The target is the molybdopterin synthase sulfur carrier subunit from Ogataea.

Target sequence: MVAVAIEYFGPAKTYTNGVAHERVELTEPATLNTLIQHVGRSYSSEFAQYIVSSCGVVVNEDYVETERIGIEFFGKNIALQSGDVVGIIPPVSSG

Starting antibody Fv, with heavy (HC) and light (LC) chains each numbered sequentially: VH: QVHLVQSGAEVKKPGASVKVSCKASGYTDPFYMIHWVRQAPGQRLEWMGWINMAKDKTRYSQKFQDRVTITRDTSASTAYMELSSLRSEDTAVYYCALPYYDDDGELRQIWGQGTMVTVSS VL: DIVMTQSPDSLAVSLGERATINCKSSQNLSIFNKRINPLAWYQQKPGQPPKLLFYWLPFRLSGVPDRFSGSGSGTDFTLTISSLQAEDVAVYYCHQFLSKQRTFGGGTKVEIK

All structures and binding effects here are computed estimates that await experimental testing.

The first variant combines HC F31K, LC I31L and LC R102I. In the starting design, which serves as the reference, HC F31 rests against target A3, V4, A5, R23 and G83, LC I31 touches target Y63, and LC R102 makes a salt bridge and a backbone hydrogen bond to target E61. The predicted effect is strongly negative. No reliable pose emerges; lost aromatic packing and lost charge pairing are both plausible causes.

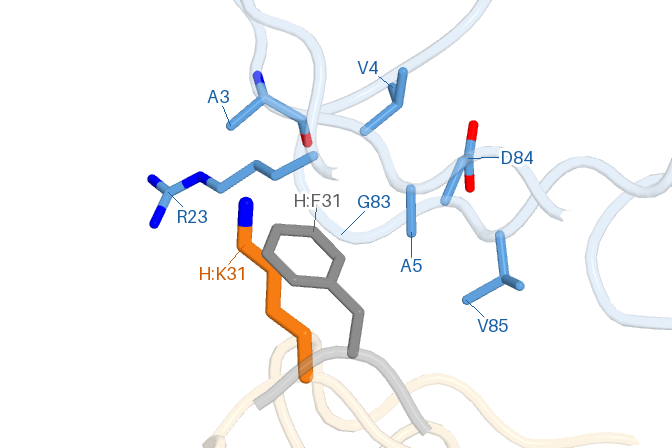
HC F31K is overlaid on the reference pose near target A3, A5, R23 and G83, with the old side chain gray, the new one orange and target residues blue. These views use one predicted model apiece and draw its polar contacts as dashes; the description keeps to bonds found in a majority of the models.

Next come HC N52H, LC R35Y and LC R102Y. HC N52 hydrogen-bonds to target N60 and the G83 backbone, LC R35 contacts target P91 and the V92 backbone, and LC R102 pairs with target E61. This variant is far inferior by the score. It cannot be placed confidently, and the three effects cannot be separated.

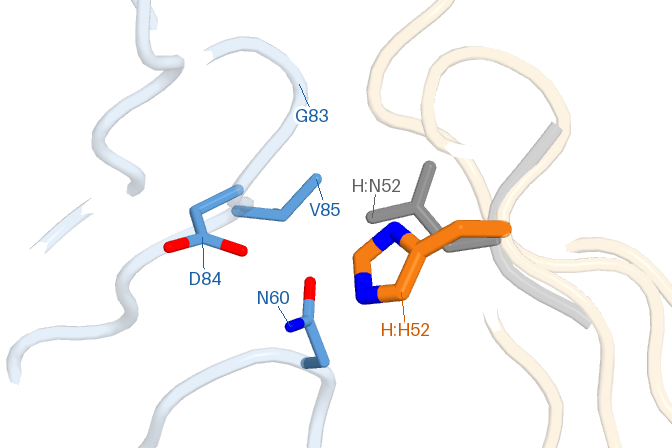
HC N52H is overlaid on the reference pose beside target N60 and G83.

HC N52I alone replaces the amide that links target N60 and G83. It is expected to reduce affinity greatly. The pose is again uncertain, but an isoleucine side chain cannot form hydrogen bonds, which suggests that this site needs the polar group.

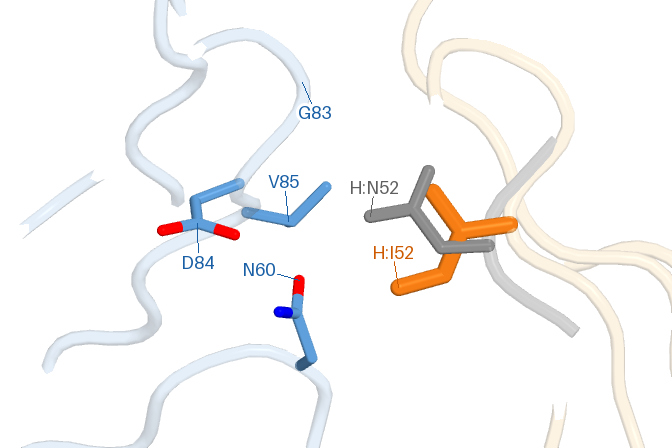
HC N52I is shown with target N60, G83, D84 and V85.

LC R102V exchanges the partner of target E61 for a short hydrophobic residue. The mutation is computed to be highly unfavorable. Valine makes no lasting target contact, and HC H35 stops packing against E61. The acidic side chain probably needs arginine's reach and positive charge.

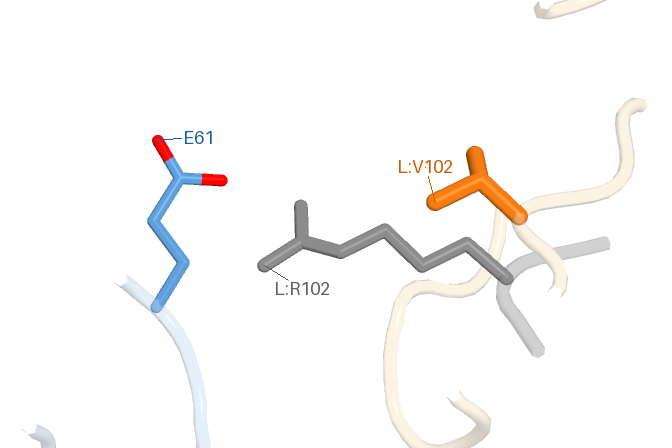
LC R102V is shown with target E61.

LC I36W enlarges a residue that lies against target P91. The predicted effect is neutral, so isoleucine stays. Tryptophan covers target S54 to G56 and I89 to P91 and hydrogen-bonds to the I89 and P90 backbone, while HC H35 loses its packing on target E61. A broader footprint does not necessarily bring a gain.

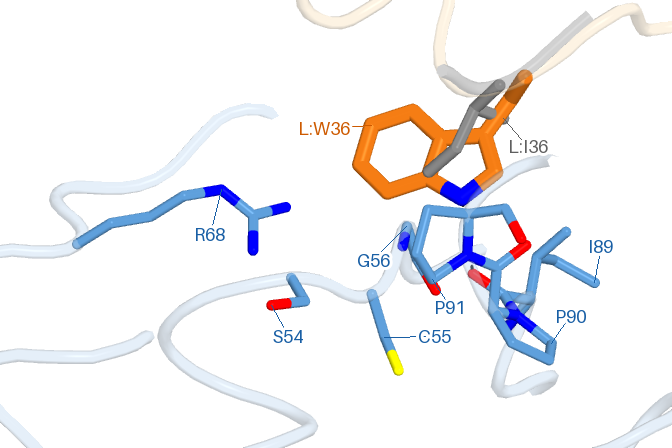
LC I36W appears among target S54 to G56 and I89 to P91.

Another variant joins HC D29Y, HC F31L and HC Y101F. HC D29 grazes target H21, HC F31 covers the patch around target A5, and HC Y101 lies on target E7, F9, A20 and H21. By the score, the combination is far inferior. Without a dependable pose, the cause remains open.

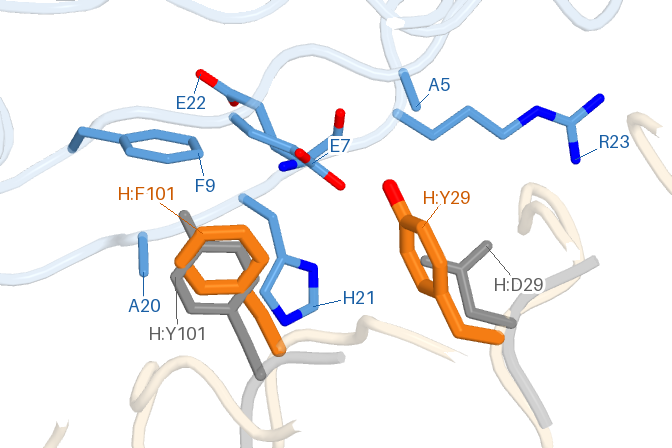
HC Y101F and HC D29Y are shown near target E7, F9, A20 and H21.

HC P99D, LC N37D and LC F59I alter residues that, respectively, brush target E61, brush V92 and rest on G10. Together they are computed to be unfavorable. LC I59 moves onto target V92, LC D37 has no stable contact, and HC D99 puts a negative charge near target E61. Repulsion between these acids may contribute.

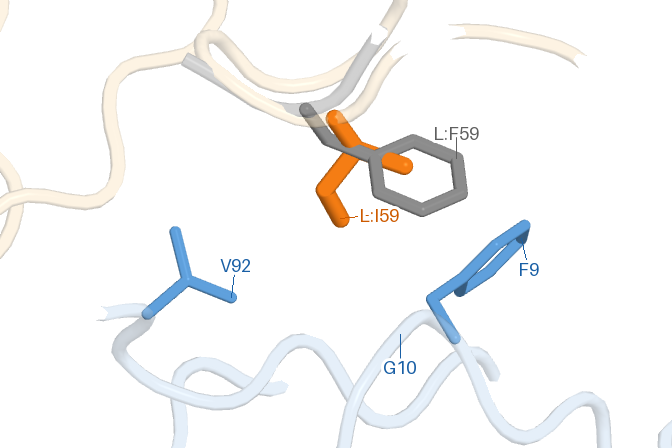
LC F59I is shown with target F9, G10 and V92.

HC N52M, HC R59Y and HC G105L change the hydrogen-bond partner of target N60 and G83, the salt-bridge partner of target D62, and a glycine whose backbone bonds to target K13. A large reduction in affinity is expected. No trustworthy pose results, as with HC N52I, although any of the three mutations could be involved.

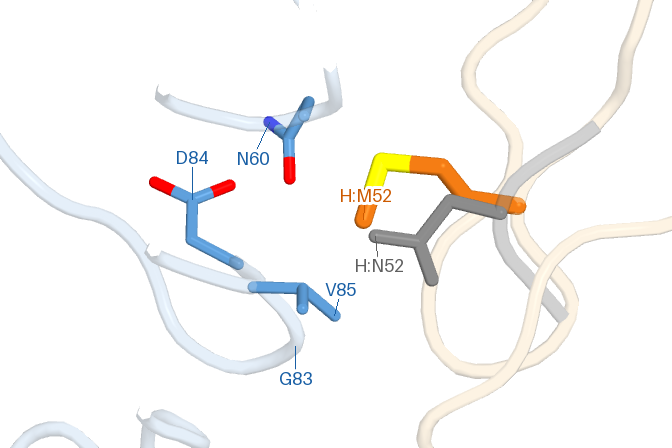
HC N52M appears beside target N60 and G83.

The next combination is HC D29E, LC K34L and LC Y55G. HC D29 only skims target H21, LC K34 has no consistent partner, and the framework residue LC Y55 leans on target F9. The predicted effect is strongly negative. HC E29 remains peripheral, LC L34 reaches target S54 and C55, and LC G55 loses contact. Removing the ring beside target F9 is a plausible cause, though it is not tested alone.

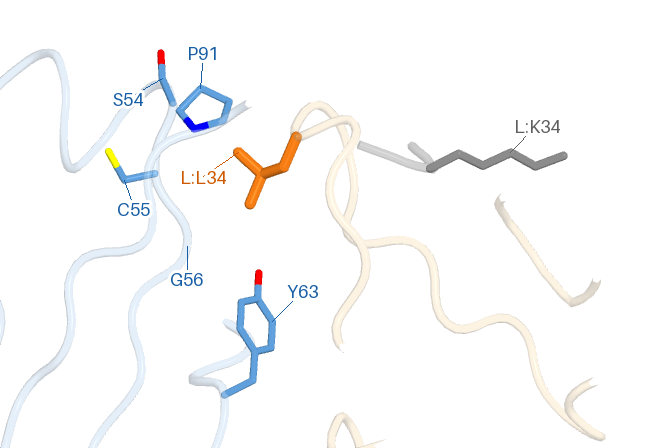
LC K34L is shown near target S54 and C55, with the reference binder overlaid on the new pose.

LC L29V shortens a side chain with no persistent target contact. The variant is superior by the score and becomes the reference. Valine also stays off the target, but LC W56 gains packing on target F9 while HC H35 loses packing on target E61. An indirect effect on loop shape is possible; the contacts do not settle it.

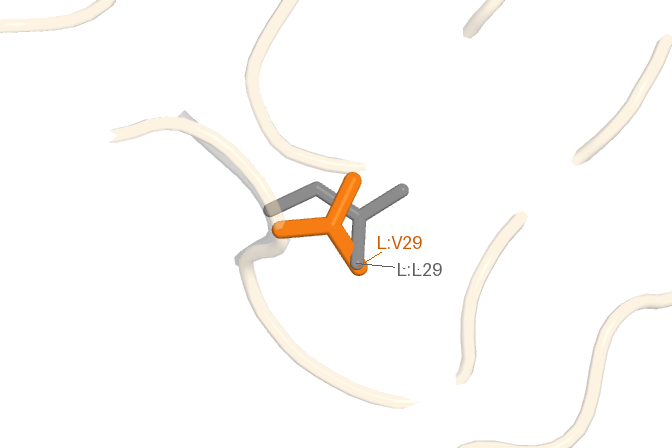
LC L29V is shown with no target residue close enough to draw.

On this background, HC F31L, HC W50Y and HC Y101R replace aromatics that touch the target's A5 patch, its N60, and its E7, A20 and H21, respectively. They are expected to reduce affinity. HC L31 retains only target A5 and G83, and HC Y50 bonds to the target N60 backbone. HC R101 pairs with target E7 but approaches target K13, which loses its bond to HC G105. Reduced packing and charge repulsion may outweigh the new polar contacts.

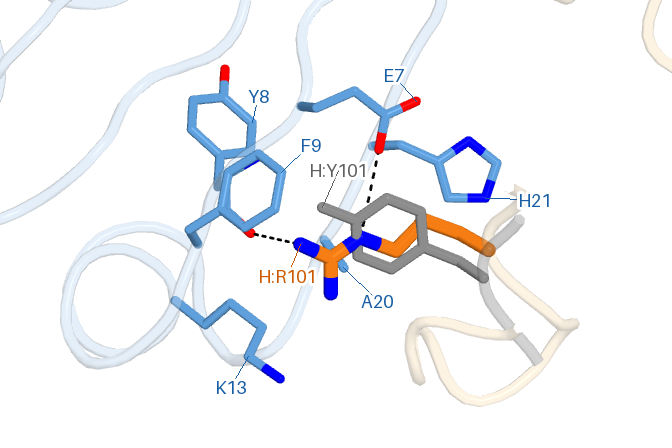
HC Y101R is shown among target E7, Y8, K13, A20 and H21.

LC I36G removes the side chain resting on target P91. This is computed to be unfavorable. Glycine scarcely reaches the target, LC F32 leaves target S54 and R68, and LC R35 trades its backbone bond with target V92 for contacts around S54. Since tryptophan is tolerated here, some bulk probably helps to shape the loop.

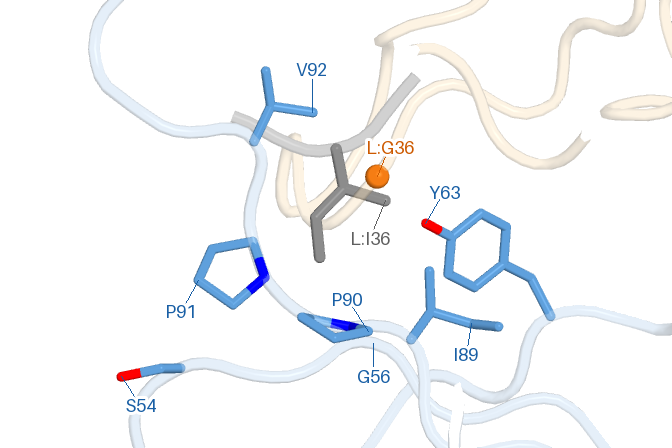
LC I36G appears near target Y63 and I89 to V92.

HC R59G deletes the side chain paired with target D62, and the predicted effect is negative. Glycine offers no replacement contact, and HC H35 exchanges its hydrogen bond to target E61 for simple packing. Poorer complementarity to these adjacent acids is the likely reason.

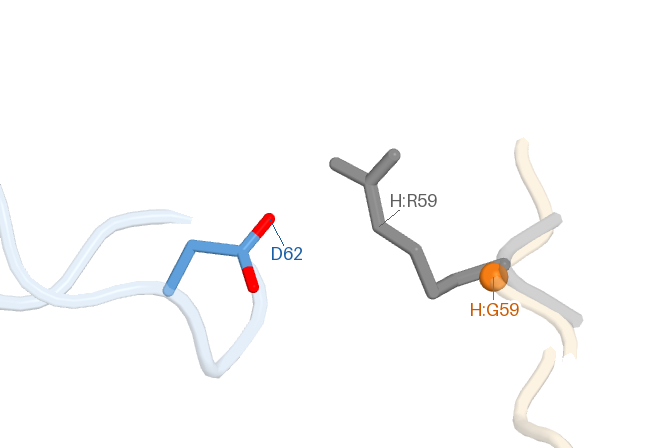
HC R59G is shown with target D62.

HC T28S, HC M33L and LC I31V follow. HC T28 has no steady partner, HC M33 touches target N60, and LC I31 touches target Y63. The set is expected to enhance affinity, and all three mutations enter the reference. HC L33 contacts both target N60 and E61, and LC V31 keeps target Y63, although LC I36 leaves target P91. Branched leucine may fit this target loop better, but its contribution is not isolated.

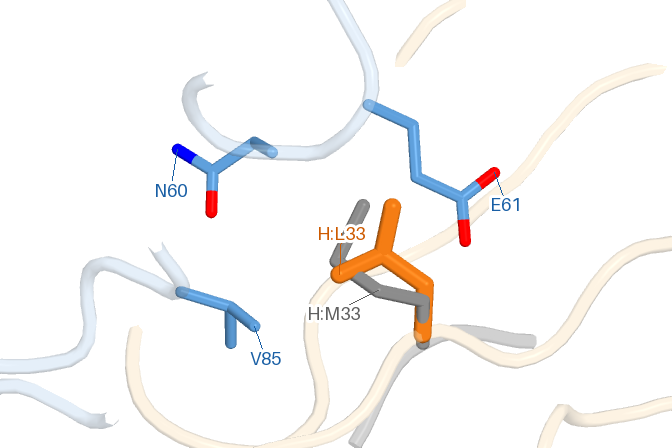
HC M33L is shown beside target N60, E61 and V85.

HC Y101H changes the ring lying on target E7, A20 and H21. The variant is about equal by the score and is not retained. Histidine hydrogen-bonds to target E7 and packs against E7, F9 and A20, while HC E106 loses a salt bridge to target K13 and LC F59 leaves target F9. These changes may cancel.

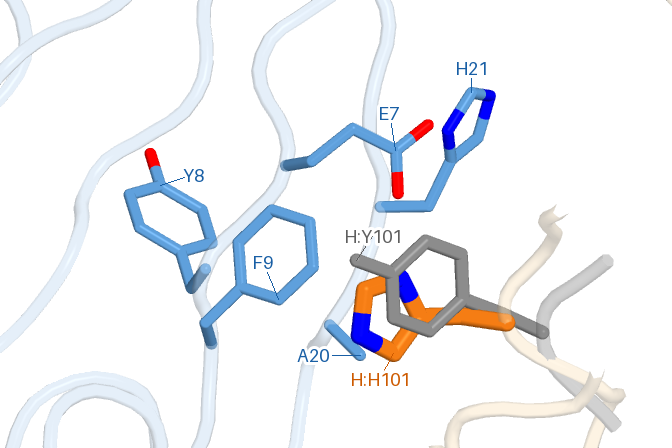
HC Y101H appears with target E7, F9, A20 and H21.

HC Y101H is then combined with LC P58A and LC L61I. Besides the same tyrosine contacts, this involves LC P58, which touches target V92, and LC L61, which has no regular contact. Predicted affinity is essentially unchanged, and the reference stands. HC H101 lies on target F9, A20 and H21, LC A58 still reaches target V92, and LC I61 stays clear. Largely preserved packing may explain the tolerance.

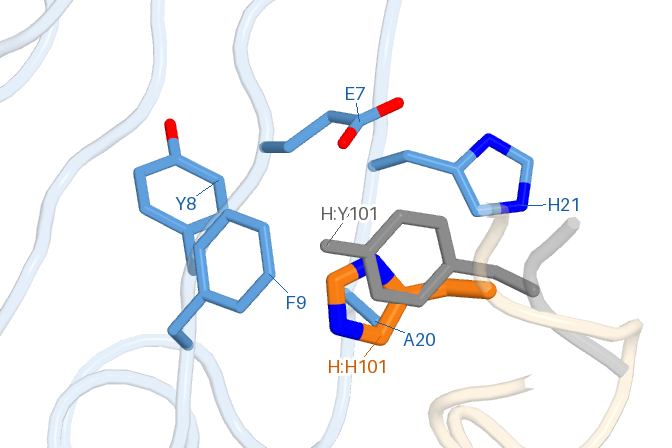
HC Y101H in the combined variant is shown near target F9, A20 and H21.

HC R59G, HC L107K and LC Y55W alter the partner of target D62 and two residues packed against target F9. The result is inferior by the score. HC K107 leaves F9 to pair with target E7, and LC W55 keeps its F9 contact. HC G59 has no partner, and LC R102 switches its salt bridge from target E61 to D62. Because HC R59G is unfavorable alone, the other two mutations need not be harmful.

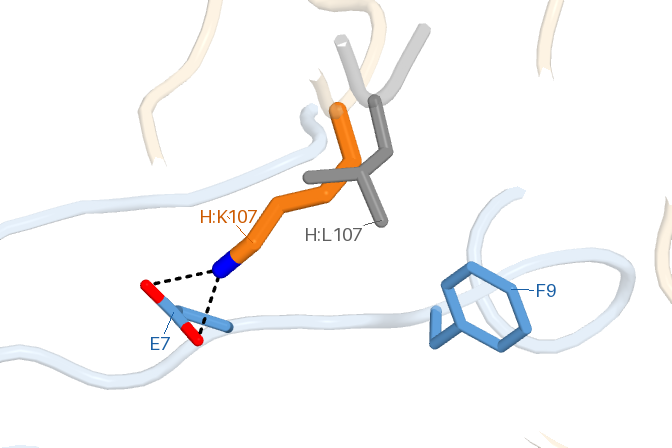
HC L107K is shown with target E7 and F9.

The best design carries HC T28S, HC M33L, LC L29V and LC I31V. It is far superior to the start by the score, and its interface is predicted with confidence.

Final sequence: VH: QVHLVQSGAEVKKPGASVKVSCKASGYSDPFYLIHWVRQAPGQRLEWMGWINMAKDKTRYSQKFQDRVTITRDTSASTAYMELSSLRSEDTAVYYCALPYYDDDGELRQIWGQGTMVTVSS VL: DIVMTQSPDSLAVSLGERATINCKSSQNVSVFNKRINPLAWYQQKPGQPPKLLFYWLPFRLSGVPDRFSGSGSGTDFTLTISSLQAEDVAVYYCHQFLSKQRTFGGGTKVEIK

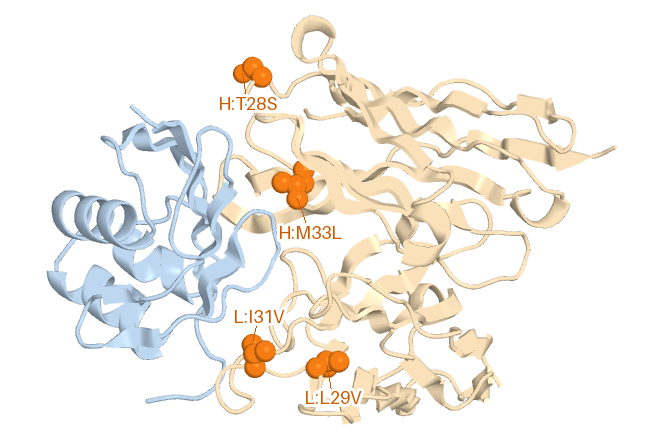
The final complex shows the target in pale blue and the binder in pale orange, with mutated side chains as orange spheres.

The predictions favor polar complementarity to the target's N60 to D62 loop: asparagine at HC 52 and arginines at LC 102 and HC 59, each supported by a single mutation. Combined mutations suggest, less firmly, keeping aromatics at HC 31 for the target's A5 patch and at LC 55 for its F9. HC 101 accepts tyrosine or histidine, and LC 36 accepts isoleucine or tryptophan. The computed gains come from conservative changes: valine at LC 29, and the joint introduction of HC S28, HC L33 and LC V31. The predictions argue against replacing the polar anchors with hydrophobic residues, cutting interface side chains back to glycine and, more tentatively, placing like charges beside target E61 or K13.